Fitting an antibody to an ArsR-type helix-turn-helix protein

The surface this antibody Fv covers spans helices, strands and loops of an HTH ArsR-type domain-containing protein from Bacteroidota, mixing hydrophobic and charged side chains. None of these binders has been made or tested; structures and outcomes alike are computed.

Target: MRKTKVTFDNEKLHVSCELMRALAHPLRLKILEFIDMNDCIHVNKIYNTLNLEQSITSQHLRILRLAGVVEANRDGKYIHYTINYDIVEKAKRAVNRFLGK

Starting binder: VH: DVQLQESGPSLVKPSQTLSLTCSVTGDSVSDDSWSWIRKFPGNRLEYMGYVTALGITNYNPSLKSRISITRDTSKNQYYLDLNSVTTEDTATYYCANSDLDYWGQGTLVTVSA VL: DIVLTQSPATLSVTPGNSVSLSCRASQSVGSGLHWYQQKSHESPRLLIKFASELESGIPSRFSGSGSGTDFTLSINSVETEDFGMYFCQQRLRSSRTFGGGTKLEIK

Backbone model:
């Protein structure tokens, strides 16, 4: 068995994996790109514009919300989504560290 | 209704670790993101950091070498640890949800010899 | 980091008059600016989210406007319960920051 050059903090590794798992889906990245282009967006515009079923869209948005990548903001009877760019930046820094950047 | 309550020591000596607890009722710690904020003498507010529903943390860069935010989902609590405190860390500490629409009552922590 | 500069630092007003409080961001935050009130011995209270959205339960005499870098909180006909500190806050960018506050006090 080969020894690694990287020592993992088990707690930090688990947390980094959860964030990467939340982002590692083509549909979730498309949803994020759409939210980013529209700043603050109603959820039914997301699934209508991307031609997705409501239930699938809601499941992906929940995964992103629980990881803190997006926030759900209730405005009366509508839910709007915004991106937490500080969490996105955290994910970008983690990837860059892994790639030696 | 969501309610938050800070608890912990009101006096901490320099170089020690300031440790605070936030007890949450009316929501699950594992279902939302939770923050720590402090107010200095002179009424300046500083956002310290937060932990997400999945346990992912994000800290104010000015504090990142000293701050730790953790959770105990079985007790429905989350915690602040601030290491190596100085008198400049004297402040009123608040816990709050991520949207900052539910706040605890605040607890004054004085750092002095 | 994004610096939020609030002006004036202190605003003295007679109840019944209207006031405007300014918050200026060092970089654009779009509409991602929020307003809080903090009275003596109380926790901060959210008034306005996303520059202009009035929070549920906040009196309609409060309103917000602006986008990008320049934001205003307006209080139409100030009441005695409105005196205290007012803070702006942004969390659109990679760090989350508060303005330095404006103290609203009785003239």
């Amino acid at each position: 068995m080969r020894k690694t050059k990287v020592t993992f903090d088990n707690e930090k590794l688990h947390v980094s994996c959860e964030l990467m798992r939340a982002l590692a889906h083509p549909l979730r990245l498309k949803i994020l790109e759409f939210i980013d282009m529209n700043d603050c967006i109603h959820v039914n515009k997301i699934y209508n514009t991307l031609n997705l079923e409501q239930s699938i869209t809601s499941q992906h948005l929940r995964i992103l919300r629980l990881a803190g990548v997006v926030e759900a903001n209730r405005d009366g009877k509508y839910i709007h989504y915004t991106i937490n760019y500080d969490i996105v930046e955290k994910a970008k820094r983690a990837v860059n560290r892994f790639l030696g950047k | 209704d969501v309610q938050l309550q800070e608890s912990g020591p009101s006096l901490v000596k320099p170089s020690q670790t300031l440790s605070l607890t936030c007890s949450v009722t009316g929501d699950s710690v594992s279902d939302d993101s939770w923050s720590w904020i402090r107010k200095f003498p002179g009424n300046r507010l500083e956002y310290m950091g937060y932990v997400t529903a999945l346990g992912i943390t994000n800290y104010n860069p000015s504090l990142k070498s000293r701050i730790s935010i953790t959770r105990d989902t079985s007790k429905n609590q989350y915690y602040l640890d601030l290491n190596s405190v100085t008198t400049e860390d004297t402040a009123t500490y608040y816990c709050a949800n991520s949207d900052l629409d539910y706040w605890g009552q605040g607890t004054l922590v004085t750092v002095s010899a | 980091d994004i610096v939020l500069t609030q002006s004036p630092a202190t605003l003295s007003v007679t109840p019944g008059n209207s006031v405007s409080l300014s918050c200026r961001a060092s970089q654009s935050v779009g509409s991602g600016l929020h307003w809080y009130q903090q009275k003596s011995h109380e926790s901060p209270r959210l008034l306005i989210k996303f520059a202009s959205e009035l929070e549920s339960g906040i009196p309609s005499r409060f309103s917000g406007s602006g986008s990008g870098t320049d934001f205003t909180l307006s209080i139409n006909s100030v009441e005695t319960e409105d005196f205290g500190m007012y803070f702006c806050q942004q969390r659109l960018r990679s760090s989350r920051t508060f303005g330095g506050g404006t103290k609203l006090e009785i003239k």

H: and L: mark the binder's heavy and light chains, each numbered sequentially; unprefixed residues are the target's. Each candidate modifies the incumbent, the best design so far.

1. Problem: True or false: H:Y50→F with L:K49→S is predicted to favor binding. Solution: False; predicted binding weakens, and the starting design stays. Phenylalanine lacks the hydroxyl that hydrogen-bonds to D86, and serine probably cannot reach the R74 backbone as the framework lysine does. No reliable pose emerges to check either explanation.

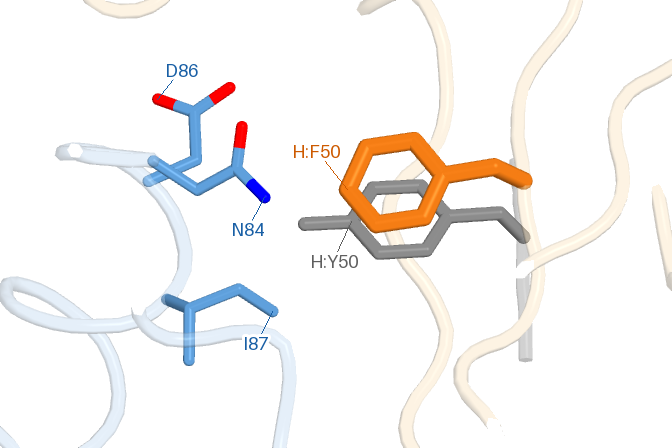
H:Y50→F near N84, D86 and I87, with the old side chain gray, the new orange and target residues blue. Only one of the repeated predictions is pictured each time, with dashes for its possible hydrogen bonds; some don't hold up in repeat predictions, and the text doesn't count them.

2. Problem: Is the H:D99→Q candidate a stronger or weaker predicted binder? Solution: Far stronger in the model, making it the incumbent. In CDR-H3, aspartate sits near the similarly negative E71. Neutral glutamine presumably relieves that repulsion, and it hydrogen-bonds to N73 and the A72 backbone.

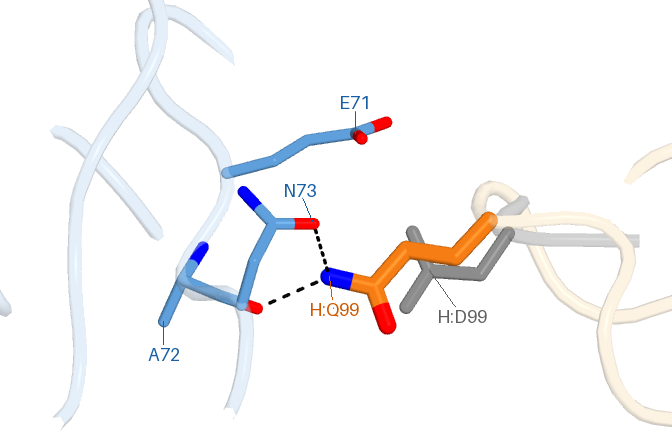
H:D99→Q beside E71, A72 and N73.

3. Problem: Does H:T52→Y with H:I56→V weaken or strengthen the modelled grip? Solution: It weakens the predicted grip greatly. In the incumbent's CDR-H2, threonine rests against A67 and G68, and isoleucine against V15, L19, A67 and K90. Tyrosine may be too bulky here, but the candidate has no dependable pose.

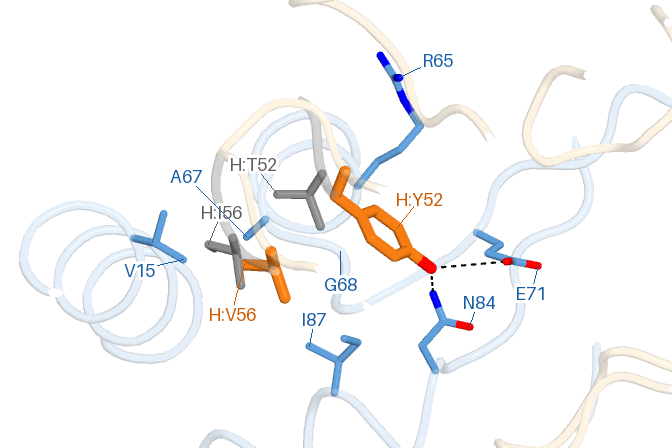
H:T52→Y and H:I56→V near V15, A67 and G68.

4. Problem: What would you expect from L:R93→K? Solution: Expect roughly unchanged binding, so arginine stays. Either positive side chain in this CDR-L3 position only grazes D86, apparently leaving little to gain or lose.

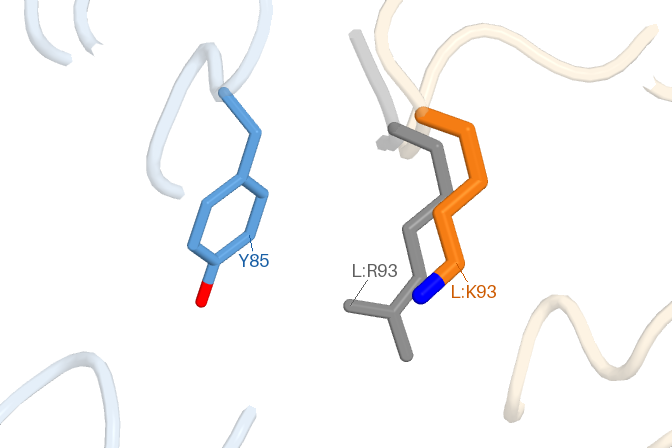
L:R93→K near Y85.

5. Problem: Is H:L54→I bad news for predicted binding? Solution: Neither good nor bad, and the incumbent stands. Isoleucine preserves leucine's packing against L66 and A67 and its backbone hydrogen bond with L66. Added contact with E18 brings no evident benefit.

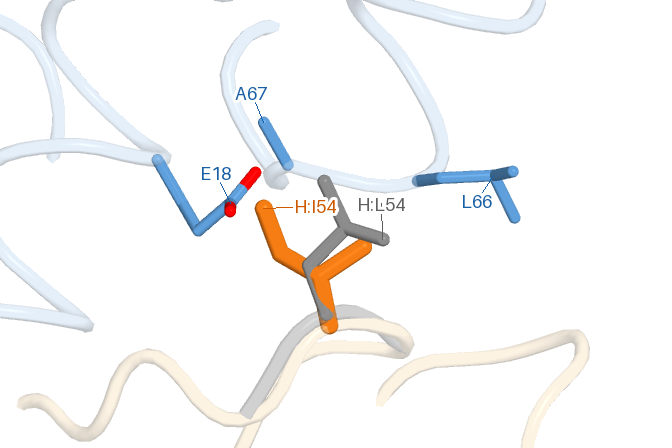
H:L54→I beside E18, L66 and A67.

6. Problem: True or false: H:D31→E with L:G30→R is predicted to favor binding. Solution: True, and both carry forward. In CDR-H1, the longer glutamate keeps the backbone hydrogen bond to R65 and adds a salt bridge with R62. In CDR-L1, where glycine has no steady contact, arginine forms salt bridges with D36 and D39 and hydrogen-bonds to Y85 and the D36 backbone. Both complement nearby charges, so either may contribute.

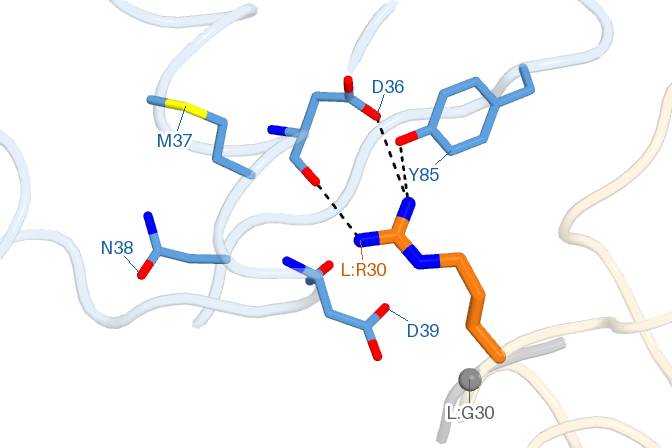
L:G30→R near D36, D39 and Y85.

7. Problem: Is the candidate with H:E31→Q and L:R30→H a stronger or weaker predicted binder? Solution: Weaker, by prediction. Glutamine hydrogen-bonds to R62 and histidine to D39, but these positions lose their salt bridges, and L:S31 lets go of D39. Charge pairing seems to matter at one or both sites.

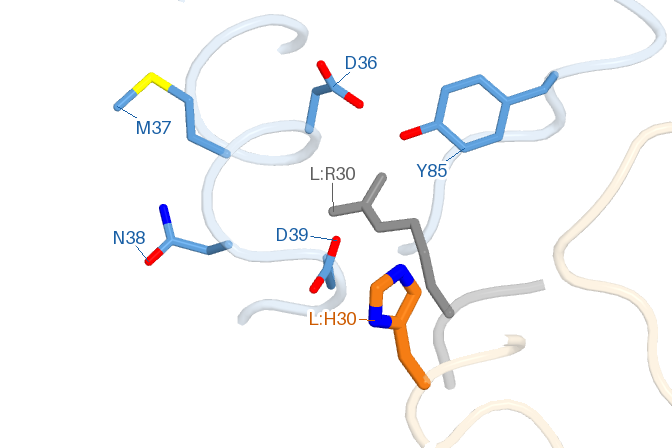
L:R30→H near D36, D39 and Y85.

8. Problem: Does L:R91→E weaken or strengthen the modelled grip? Solution: The modelled grip weakens. This CDR-L3 arginine forms a salt bridge with E71, whereas glutamate puts a negative charge beside it, probably turning attraction into repulsion. L:R30 also loses its hydrogen bond to Y85.

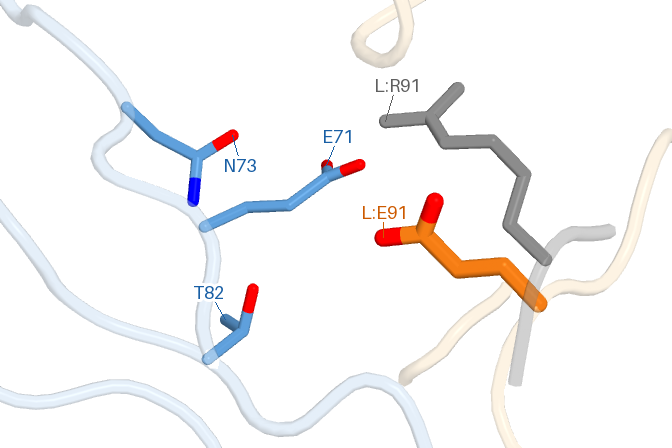
L:R91→E beside E71, N73 and T82.

9. Problem: What would you expect from H:Y50→Q, L:R91→N and L:S94→T together? Solution: Expect weaker binding. Tyrosine's hydrogen bond to D86 and packing against D86 and I87, arginine's salt bridge with E71, and serine's packing against D86 all give way to glancing contacts. L:R96 also loses its salt bridge with D86. No single replacement can take the blame.

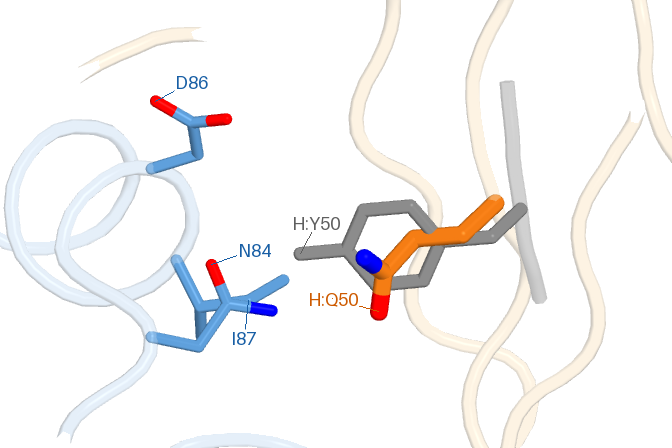
H:Y50→Q near N84, D86 and I87.

10. Problem: Is H:L54→I bad news for the present incumbent's predicted binding? Solution: Again neither good nor bad, so leucine stays. Isoleucine adds E18 to the same L66 and A67 contacts, suggesting that either hydrophobic shape fits.

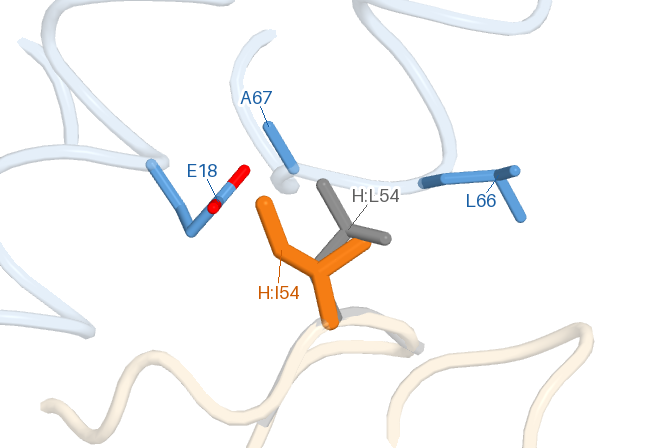
H:L54→I with E18, L66 and A67.

11. Problem: True or false: H:I56→Y with H:Q99→M is predicted to favor binding. Solution: False; predicted binding falls sharply. The larger tyrosine gains I87 but leaves E18 and A67. Methionine lies against E71 and N73, yet cannot reproduce glutamine's hydrogen bonds. The salt bridge between L:R91 and E71 also disappears. Either replacement could be responsible.

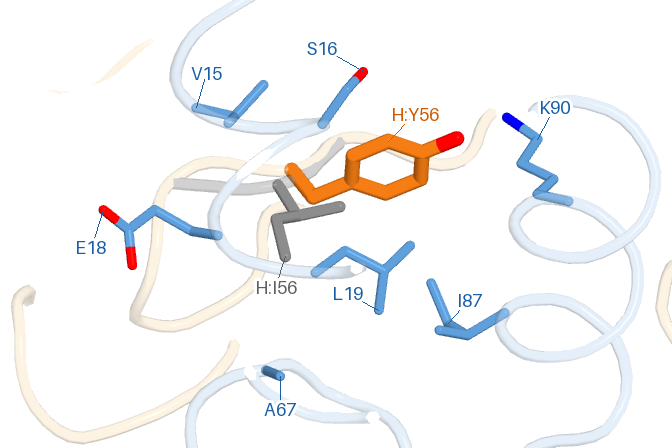
H:I56→Y among V15, L19, I87 and K90.

12. Problem: Is the candidate with H:A53→V, H:L54→S and H:S98→G a stronger or weaker predicted binder? Solution: Far weaker, as computed. The incumbent's alanine and leucine both hold L66 through packing and backbone hydrogen bonds, while H:S98 only brushes E71. Valine might crowd the loop, serine offers less hydrophobic surface, and glycine adds flexibility, but without a trustworthy pose these remain guesses.

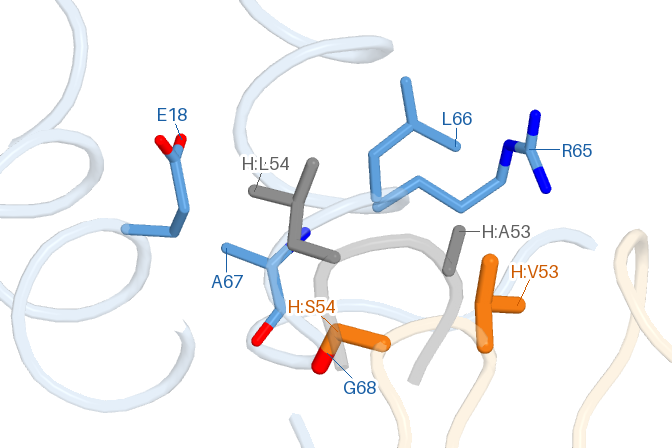
H:L54→S and H:A53→V near R65, L66 and A67.

13. Problem: Do H:L54→I, H:I56→V and L:G32→R weaken or strengthen the modelled grip? Solution: They strengthen the predicted grip, and all carry forward. Where glycine has no lasting contact, arginine forms a salt bridge with D39, lies against T82 and hydrogen-bonds to the I83 backbone, although L:R30 releases D36. H:I54 behaves as before, and the smaller H:V56 retains only V15 and K90. Arginine is the likeliest contributor, but is not tested alone.

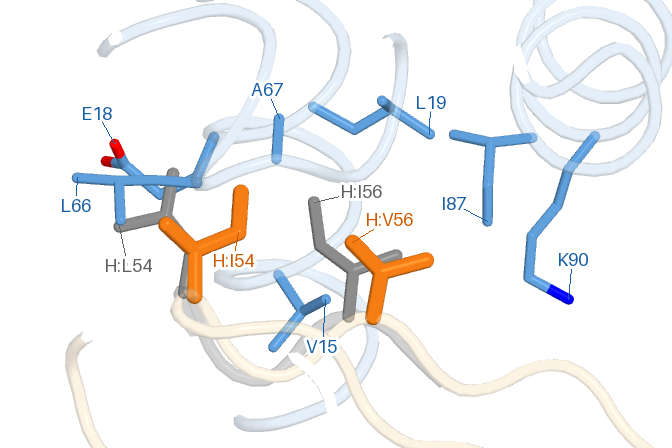
H:I56→V and H:L54→I near V15, E18, L66 and K90.

14. Problem: What would you expect from H:I54→Q with L:F50→Y? Solution: Expect much weaker binding. Glutamine keeps L66 and A67 but loses E18, and neighboring H:A53 loses its backbone hydrogen bond with L66. In CDR-L2, tyrosine covers N73, H80 and T82 just as phenylalanine does, while L:R30 regains D36. A polar H:54 may unsettle its loop, though the contacts hardly explain so large a drop.

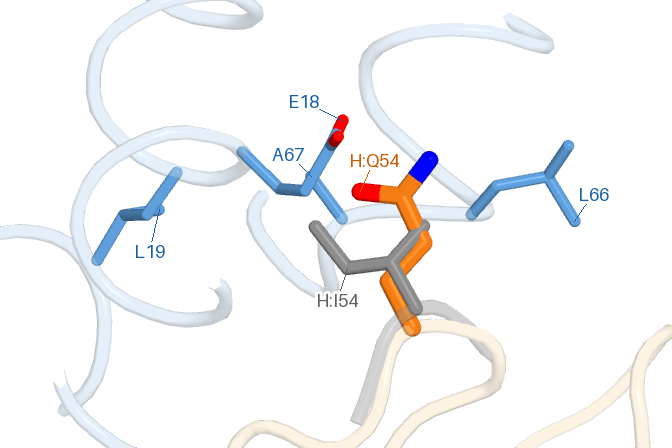
H:I54→Q beside E18, L66 and A67.

15. Problem: Is L:R93→K bad news for this incumbent's predicted binding? Solution: Neither good nor bad, so it is left out. Lysine, like arginine, merely skims D86, and new packing between L:E53 and D75 makes no apparent difference.

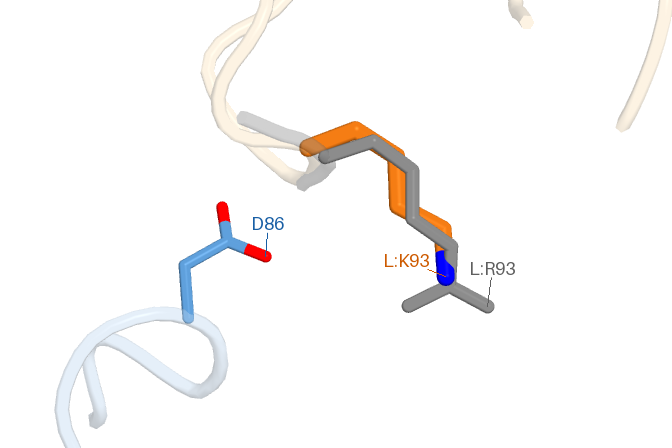
L:R93→K near D86.

16. Problem: True or false: H:T52→D with H:A53→S is predicted to favor binding. Solution: False; it strongly disfavors binding in the model. Threonine and alanine fit against the stretch from L66 to G68. Burying more polar groups there, especially a charge, is probably costly, though no credible pose confirms this.

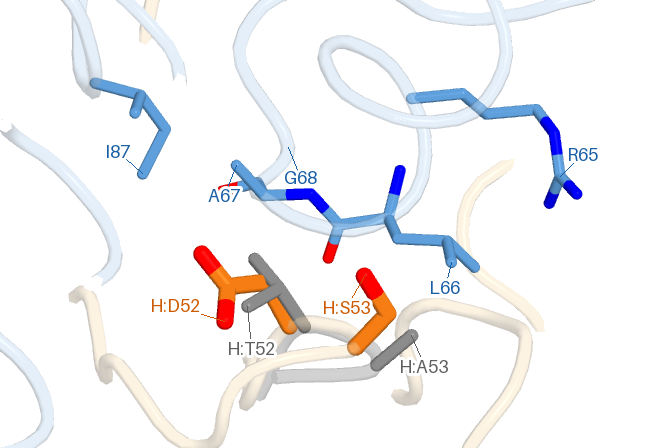
H:T52→D and H:A53→S laid onto the earlier design's pose, near L66, A67 and G68.

17. Problem: Is the candidate with H:V56→I, H:N58→T and L:E53→M a stronger or weaker predicted binder? Solution: Neither; it is predicted about on par, and the incumbent stays. Isoleucine adds packing against L19, A67 and I87. Threonine trades a hydrogen bond to D86 for packing, and methionine does likewise at H80 while removing a negative charge near D75. Gains and losses may cancel.

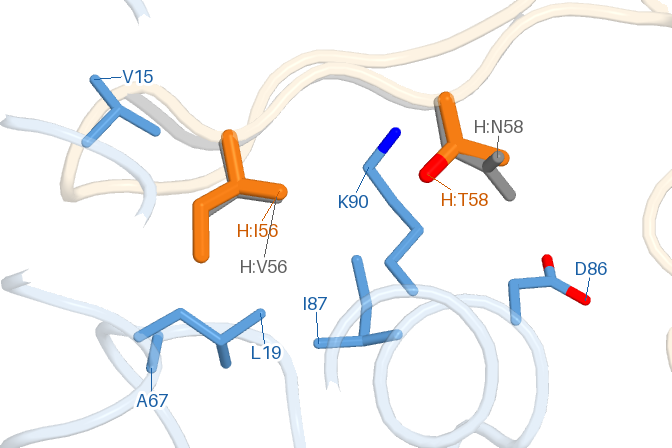
H:V56→I and H:N58→T near V15, L19, D86 and I87.

The best design is candidate 13, carrying H:D31→E, H:L54→I, H:I56→V, H:D99→Q, L:G30→R and L:G32→R. It is predicted to bind far better than the start, with moderate confidence in the modelled interface.

Final binder: VH: DVQLQESGPSLVKPSQTLSLTCSVTGDSVSEDSWSWIRKFPGNRLEYMGYVTAIGVTNYNPSLKSRISITRDTSKNQYYLDLNSVTTEDTATYYCANSQLDYWGQGTLVTVSA VL: DIVLTQSPATLSVTPGNSVSLSCRASQSVRSRLHWYQQKSHESPRLLIKFASELESGIPSRFSGSGSGTDFTLSINSVETEDFGMYFCQQRLRSSRTFGGGTKLEIK

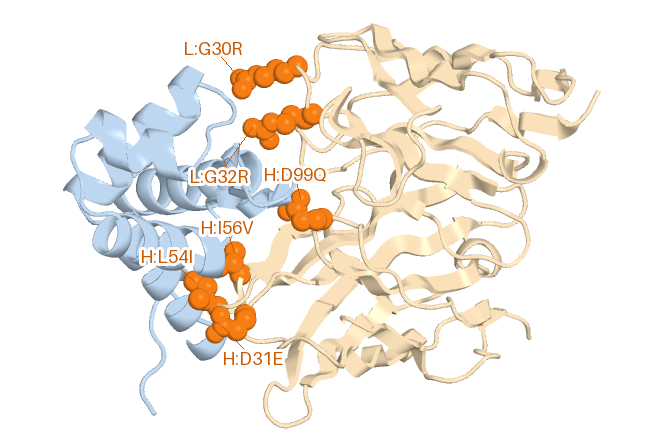
The final complex, with the target pale blue, the binder pale orange and side chains that differ from the start as orange spheres.

The predictions favor a binder that complements this target's charges: arginines at L:30 and L:32 facing D39, arginines at L:91 and L:96 facing E71, and glutamate at H:31 facing R62 and R65. At H:99 they prefer glutamine to aspartate. Its hydrogen bonds are absent from the final model, where it simply rests against E71, so removing the charge may be what counts.

Against the helices, they favor keeping tyrosine at H:50, small threonine and alanine at H:52 and H:53, leucine or isoleucine at H:54, and valine or isoleucine at H:56. The clearest thing to avoid is negative charge beside E71. Added bulk or polarity in CDR-H2 also looks unfavorable, though that evidence comes only from combined replacements.